# Mutating a minibinder against an ATG1a-like kinase

The target was serine/threonine-protein kinase ATG1a-like from rosids, possibly a single domain of it.

Target sequence: MDATAEMPDAMGIIYKKALTIGTSGAVDEYMENKGSAAASYSKAMLLLSFIIGEAMNLPLKPPFSLAPAVKKQIQSYINHLQSHQCQFLTSAPFPKLSADSPNK

Starting binder sequence: SIEELKEEAEEKFANLIDEYLDFLVDYPKVTREDWRTYVPYLVKLVELRNKLESFSEEELKELLKKINEYKKILEKRKKEVEEEEKEEEEQ

This is the structural model for those sequences.
Amino acid sequence: MDATAEMPDAMGIIYKKALTIGTSGAVDEYMENKGSAAASYSKAMLLLSFIIGEAMNLPLKPPFSLAPAVKKQIQSYINHLQSHQCQFLTSAPFPKLSADSPNK
Amino acid sequence: SIEELKEEAEEKFANLIDEYLDFLVDYPKVTREDWRTYVPYLVKLVELRNKLESFSEEELKELLKKINEYKKILEKRKKEVEEEEKEEEEQ
Repeated sequence: MDATAEMPDAMGIIYKKALTIGTSGAVDEYMENKGSAAASYSKAMLLLSFIIGEAMNLPLKPPFSLAPAVKKQIQSYINHLQSHQCQFLTSAPFPKLSADSPNK
Repeated sequence: SIEELKEEAEEKFANLIDEYLDFLVDYPKVTREDWRTYVPYLVKLVELRNKLESFSEEELKELLKKINEYKKILEKRKKEVEEEEKEEEEQ
């Protein structure tokens, strides 16, 4: 089930913005723009966390709610983004097993 | 013409919705309380945009006024946040 289809139009717009930002972070990570990637992941996680944790408390008519399965999908994606962001913080060099490779 | 008013309103809705999202995401001094305040305004803008095809010419003119009101609300808050950033830089 697509999570976007389970949301009201306005919350769907916020959700799509978060997905777009997360995708931009993945592109930045691939291009080795680690600062931009980390910033994008933080923004996406902020939007997604708001959707699953605070949006239900907004004074909307009708009130916003998410099916538990959709909420779990979004949380799993947040965890995925967080895992990618943490990799930048643990970039200490590893011992090289192939450091003595003759090729250049 | 009513078609010209609809085209103007559609463009202004799209721009203003994007401006609200950019404010919430890109301004570092924006708080979670700002989200609580301004996400409902964003919801209302989207609801009005969805009803655009059903408005009369007079209603479209009122709608354009309401869009301008929502834009002024956002601009006022942006200025407050930018002023807070300047004060912190001076310290």

Every structure and binding outcome here came from prediction rather than measurement.

## Variant 1: R36I

With R36I in place, the binder was predicted to roughly match the starting design, which remained the working design. Arg36, on binder helix 2, only grazed target Asn57 and Leu58. Isoleucine settled against that leucine, but binder Leu21 lost contact with target Ile14, so gain and loss may have cancelled.

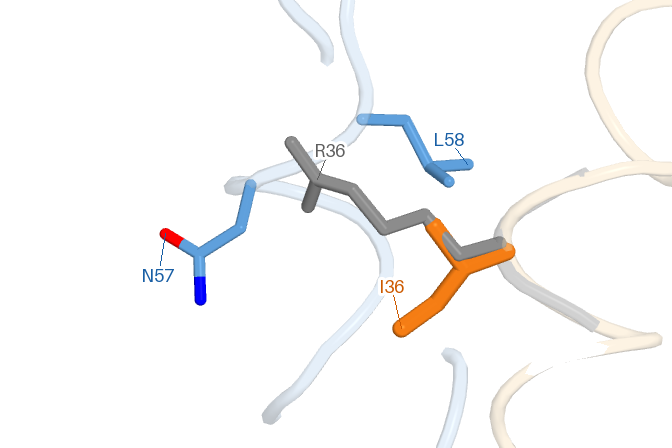
R36I beside target Asn57 and Leu58, with the old side chain gray, the new one orange and target residues blue. Dashes in these pictures mark polar contacts in a single prediction; a bond that most other predictions lack is treated as absent in the text.

## Variant 2: K66I

The K66I mutation was essentially neutral for predicted affinity and was not kept. Neither lysine nor isoleucine at this site on binder helix 3 made lasting contact with the target, which probably explains why removing the charge mattered so little.

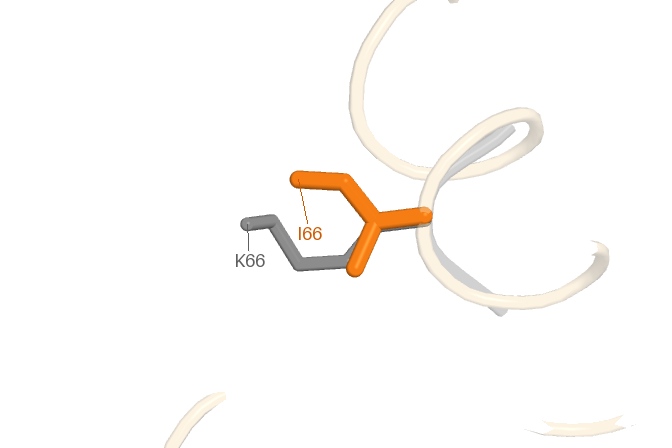
K66I, with no target residue near enough to draw.

## Variant 3: D26E and V39H

In the calculations, D26E with V39H appeared to compromise binding severely, and both were dropped. Asp26 on binder helix 1 had formed a salt bridge with target Lys43, while Val39 on helix 2 had nestled among target Ile14, Phe50 and Leu58. The mutant could not be placed reliably on the target. A larger, polar histidine plausibly suited that hydrophobic patch poorly, but the two mutations' effects could not be separated.

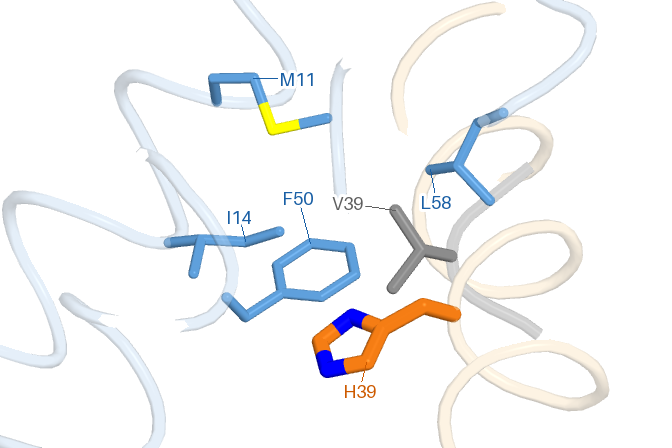
V39H among target Met11, Ile14, Phe50 and Leu58.

## Variant 4: N50E

Grafting N50E onto the working design left its modelled grip about unchanged, and asparagine stayed. Asn50 on binder helix 2 had hydrogen-bonded to target Asp9, whereas glutamate put a second negative charge beside it. That would usually be unfavorable, so the contacts did not explain the tolerance.

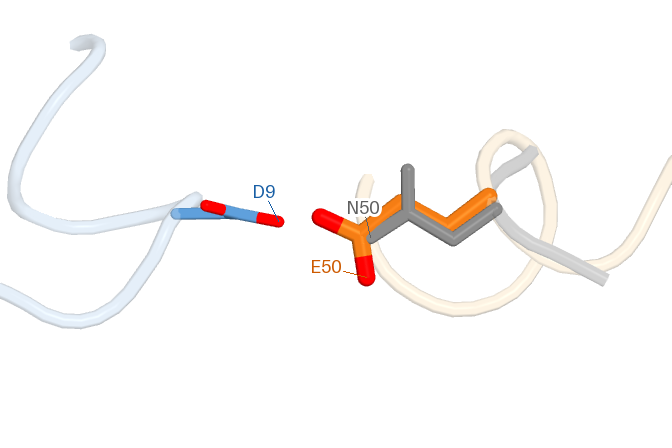
N50E next to target Asp9.

## Variant 5: D22N

The D22N variant looked like a better binder in the predictions and became the working design. On binder helix 1, the salt bridge from Asp22 to target Lys17 gave way to a hydrogen bond from Asn22, and binder Asp18 took up a salt bridge with the same lysine. One acid and one neutral amide may have served that lysine better, outweighing the lost contact between binder Val39 and target Ile14.

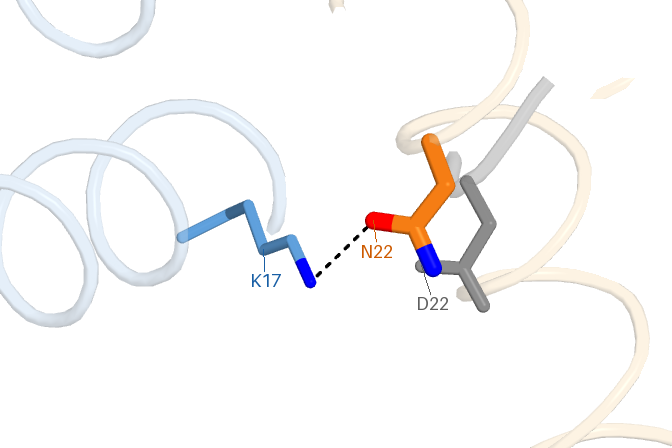
D22N next to target Lys17.

## Variant 6: L42I

With L42I in place, the binder was predicted to outbind the working design, and the mutation was carried forward. Leu42 on binder helix 2 had rested against target Ile14, whereas isoleucine, which branches closer to the backbone, found no consistent partner. The contacts did not account for the improvement.

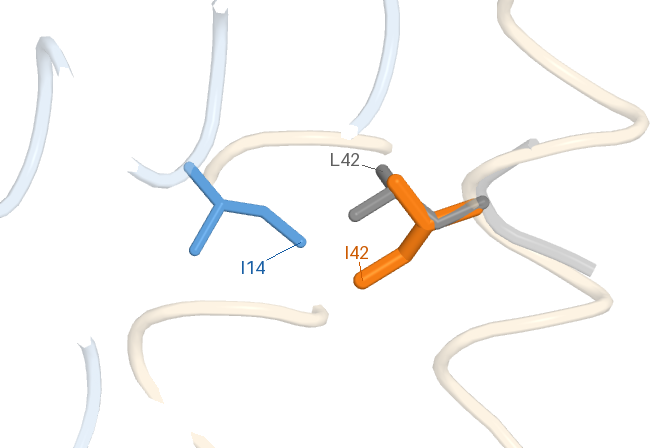
L42I near target Ile14.

## Variant 7: R36I and P40T

The R36I and P40T mutations together enhanced predicted affinity, and both joined the working design. On binder helix 2, Arg36 had leaned on target Leu58, and Ile36 reached target Phe50 as well. Binder Pro40 had lain against target Leu58 and Leu60, while threonine only brushed Leu58 and Pro59. Binder Val39 regained target Ile14, and binder Val46 lost target Ile13.

Fuller coverage of the hydrophobic patch may have helped, as may removing a proline from a helix. Since R36I alone had been neutral in the starting design, neither mutation could take sole credit.

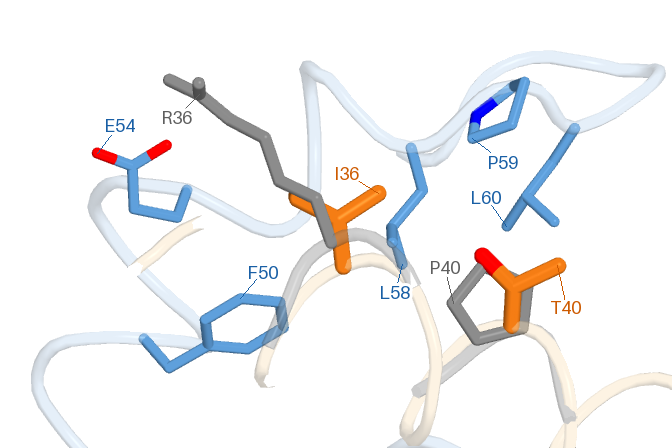
R36I and P40T with target Phe50, Glu54, Leu58, Pro59 and Leu60.

## Variant 8: F13V and L16W

As modelled, F13V with L16W appeared to compromise binding, so the pair was discarded. Neither position on binder helix 1 engaged the target steadily, before or after. Shrinking one hydrophobic side chain and enlarging another may have disturbed the binder's own packing, although the interface contacts offered no explanation.

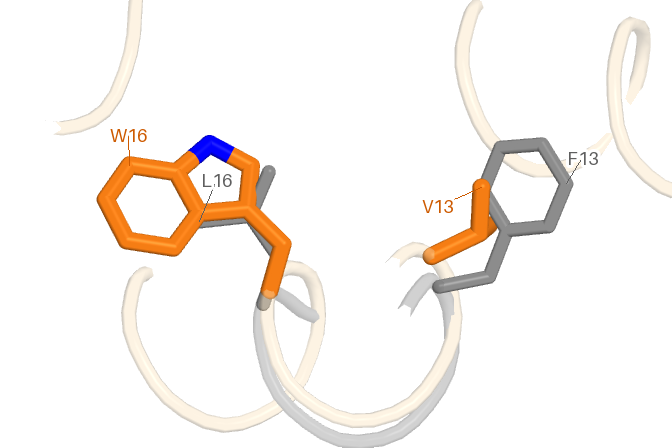
F13V and L16W, with no target residue close enough to show.

## Variant 9: R32Q

Adding R32Q to the working design left its predicted hold much the same, and arginine was retained. On binder helix 2, the salt bridge from Arg32 to target Glu54 became a hydrogen bond from glutamine, while binder Ile36 picked up target Asn57. A neutral polar partner therefore seemed sufficient for this glutamate.

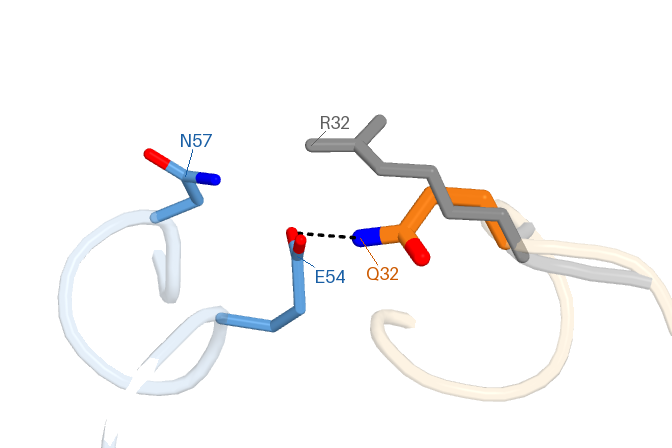
R32Q with target Glu54 and Asn57.

## Variant 10: L21E and I42M

The variant carrying L21E and I42M was predicted to be a worse binder than the working design and was set aside. Leu21 on binder helix 1 had touched target Ile14 and Lys17, but glutamate kept only the lysine. Binder Met42 reached target Ile14 instead, and binder Ile36 lost target Phe50. Putting a charge in place of a hydrophobic contact was a plausible cost, though methionine could also have contributed.

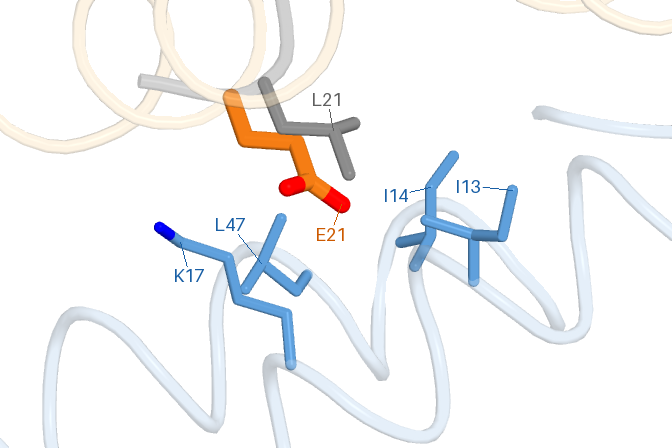
L21E with target Ile13, Ile14, Lys17 and Leu47.

## Variant 11: V39L

With V39L in place, the binder was predicted to underperform the working design by a wide margin, so valine stayed. Leucine met the same target residues, Ile14, Phe50 and Leu58, but binder Ile36 no longer reached the phenylalanine. The site was probably a snug fit for valine, where even one extra carbon could unsettle neighboring contacts. Hydrophobic character alone was not enough.

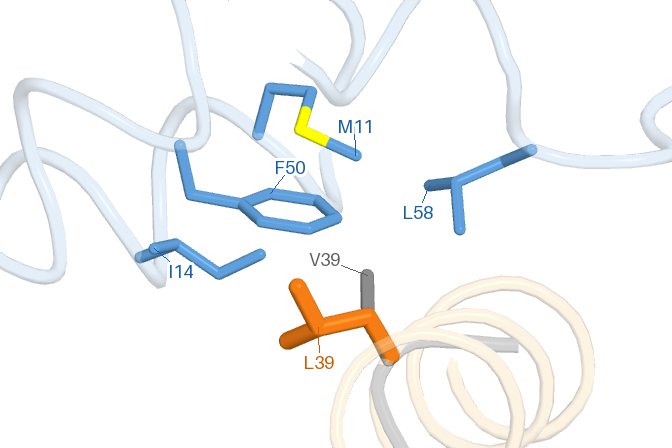
V39L among target Met11, Ile14, Phe50 and Leu58.

## Variant 12: V25W and W35M

The V25W and W35M mutations sharply reduced computed affinity and were rejected. Val25 on binder helix 1 had contacted target Lys43 and Leu47. Tryptophan traded the leucine for target Ile21 and added a backbone hydrogen bond with the lysine. On binder helix 2, Trp35 had covered target Leu46, Leu47 and Phe50, of which methionine missed Leu46.

Although binder Ile42 gained target Ile14, the salt bridges from binder Asp18 to target Lys17 and from binder Asp26 to target Lys43 both disappeared. Relocating the bulky ring may have shifted how helix 1 sat, but neither mutation was tested alone.

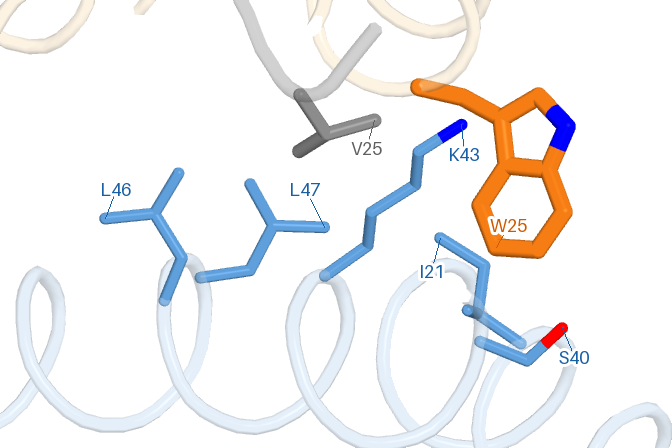
V25W with target Ile21, Ser40, Lys43, Leu46 and Leu47.

## Variant 13: V25T and I36R

In the predictions, V25T with I36R appeared to weaken binding, and neither was adopted. Binder Thr25 kept valine's contacts with target Lys43 and Leu47, while binder Arg36 held target Leu58 but gave up Phe50. The cost could have come from that lost contact, from a polar hydroxyl near the target's Leu47, or from both.

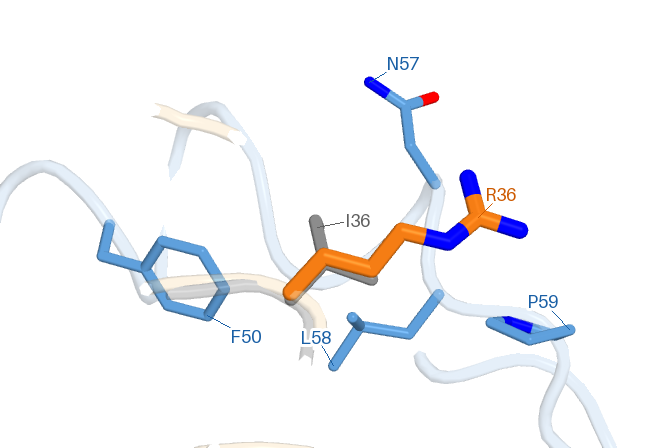
I36R with target Phe50, Asn57, Leu58 and Pro59.

## Variant 14: I36M

Grafting I36M onto the working design made little difference to its predicted grip, and isoleucine remained. Methionine preserved the contacts with target Phe50 and Leu58 and added Asn57, while binder Ile17 gained target Ile13. Either hydrophobic side chain seemed able to cover this patch, and the extra contacts brought no evident benefit.

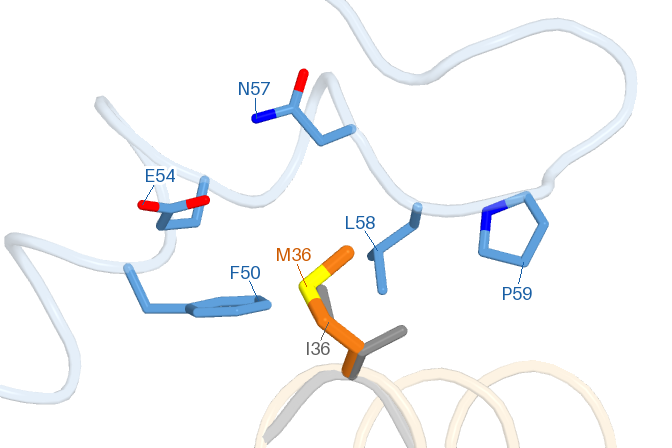
I36M with target Phe50, Glu54, Asn57, Leu58 and Pro59.

## Variant 15: N22F

The N22F variant looked like a worse binder than the working design when modelled, and was not kept. Binder Asn22 had hydrogen-bonded to target Lys17, which a phenylalanine side chain cannot do, and the ring found no lasting contact in exchange. Binder Ile36 also lost target Phe50. The position appeared to favor a polar partner for the lysine.

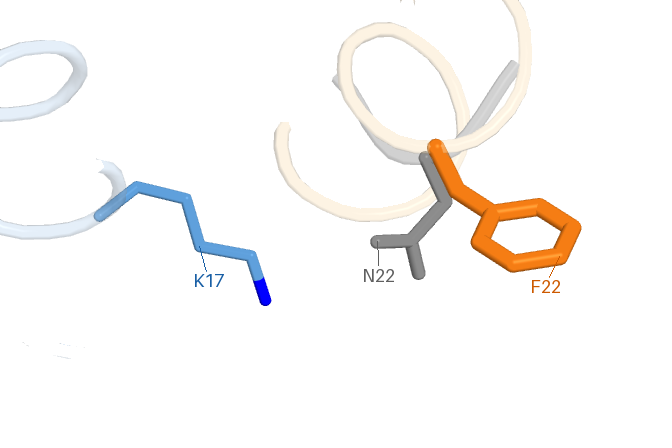
N22F near target Lys17.

## Variant 16: L21R and D26E

With L21R and D26E in place, the binder was predicted to fall far short of the working design, and both were dropped. Binder Leu21 had lain against target Ile14 and Lys17, and binder Asp26 had paired with target Lys43. No dependable bound arrangement emerged for the mutant. Arginine may have been repelled by target Lys17, but D26E had now appeared in two severe setbacks and could not be cleared.

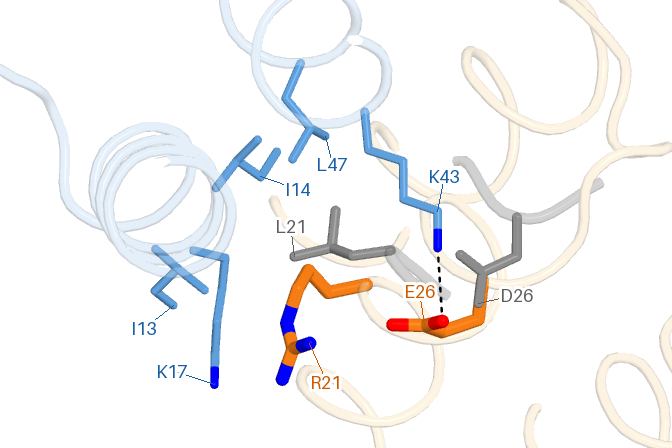
L21R and D26E with target Ile13, Ile14, Lys17, Lys43 and Leu47.

## Variant 17: L21A

The L21A mutation reduced predicted affinity, so leucine was retained. Alanine still touched target Lys17 but no longer reached Ile14. Binder Ile42 picked up that isoleucine, while binder Ile36 lost target Phe50. The same pattern had accompanied L21E with I42M, suggesting that contact from binder position 42 could not replace the leucine's hydrophobic reach.

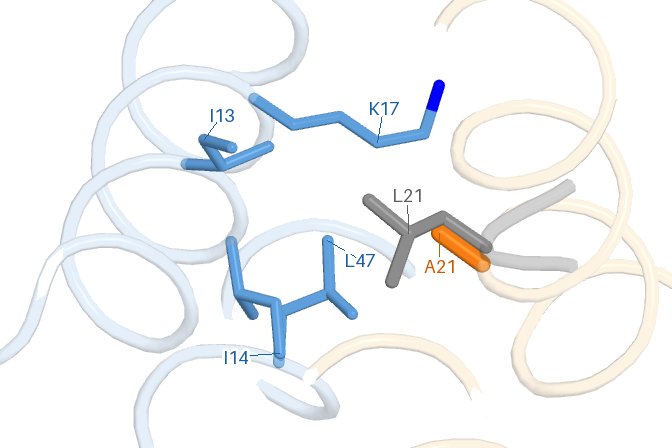
L21A with target Ile13, Ile14, Lys17 and Leu47.

## Variant 18: D18L

As computed, D18L appeared to compromise binding and was discarded. Asp18 on binder helix 1 had formed a salt bridge with target Lys17, which leucine merely skimmed, and binder Ile36 again lost target Phe50. This supported the idea that the charge pair gained alongside D22N was useful.

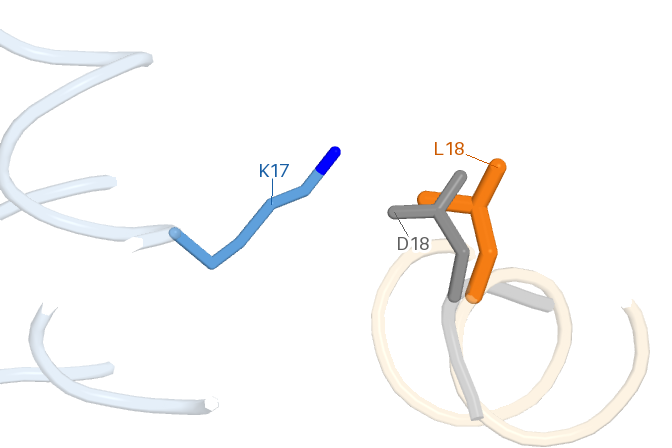
D18L next to target Lys17.

## Variant 19: T40Y

Introducing T40Y left the working design's predicted grip about the same, and threonine stayed. Binder Thr40 had only grazed target Leu58 and Pro59, whereas tyrosine lay against Pro59 and Leu60 in the same loop. Added contact with this loop from position 40 seemed to be worth little.

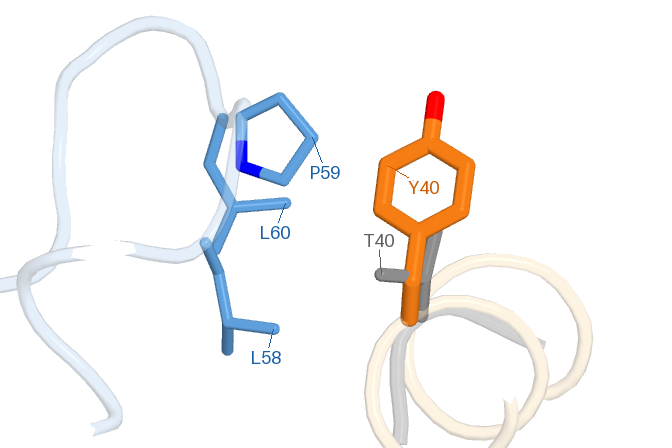
T40Y with target Leu58, Pro59 and Leu60.

## The final design: D22N, R36I, P40T and L42I

The best design overall carried these four mutations. It was predicted to bind far better than the starting design, with a confidently modelled interface.

Final binder sequence: SIEELKEEAEEKFANLIDEYLNFLVDYPKVTREDWITYVTYIVKLVELRNKLESFSEEELKELLKKINEYKKILEKRKKEVEEEEKEEEEQ

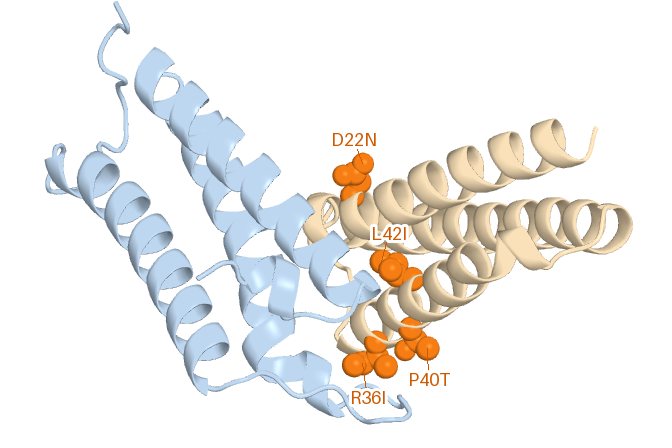
The final complex, with the target pale blue, the binder pale orange and the side chains changed from the start as orange spheres.

## What this target wanted from a binder

The predictions favored a closely fitted hydrophobic center. Binder position 39 did best with a compact valine against target Ile14, Phe50 and Leu58, and position 21 with a leucine that reached target Ile14. At binder position 36, isoleucine or methionine covered target Phe50 and Leu58. Binder Val25 and Trp35 met target Leu47 and its neighbors, though each was changed only in a pair. Binder Val43 and Val46, both against target Ala10, went untested.

Around that center, the predictions favored polar partners for the target's charges, most clearly binder Asp18 and Asn22 for target Lys17. Binder Asp26 paired with target Lys43, and either arginine or glutamine at binder position 32 served target Glu54. Binder positions 50 and 66 tolerated the changes tried, and position 40 accepted threonine or tyrosine.

The predictions argued against enlarging binder Val39, shortening Leu21, or making positions 18 and 22 hydrophobic. On the weaker evidence of paired mutations, they also discouraged a charge at binder position 21, glutamate at 26, moving the tryptophan from 35 to 25, and resizing positions 13 and 16.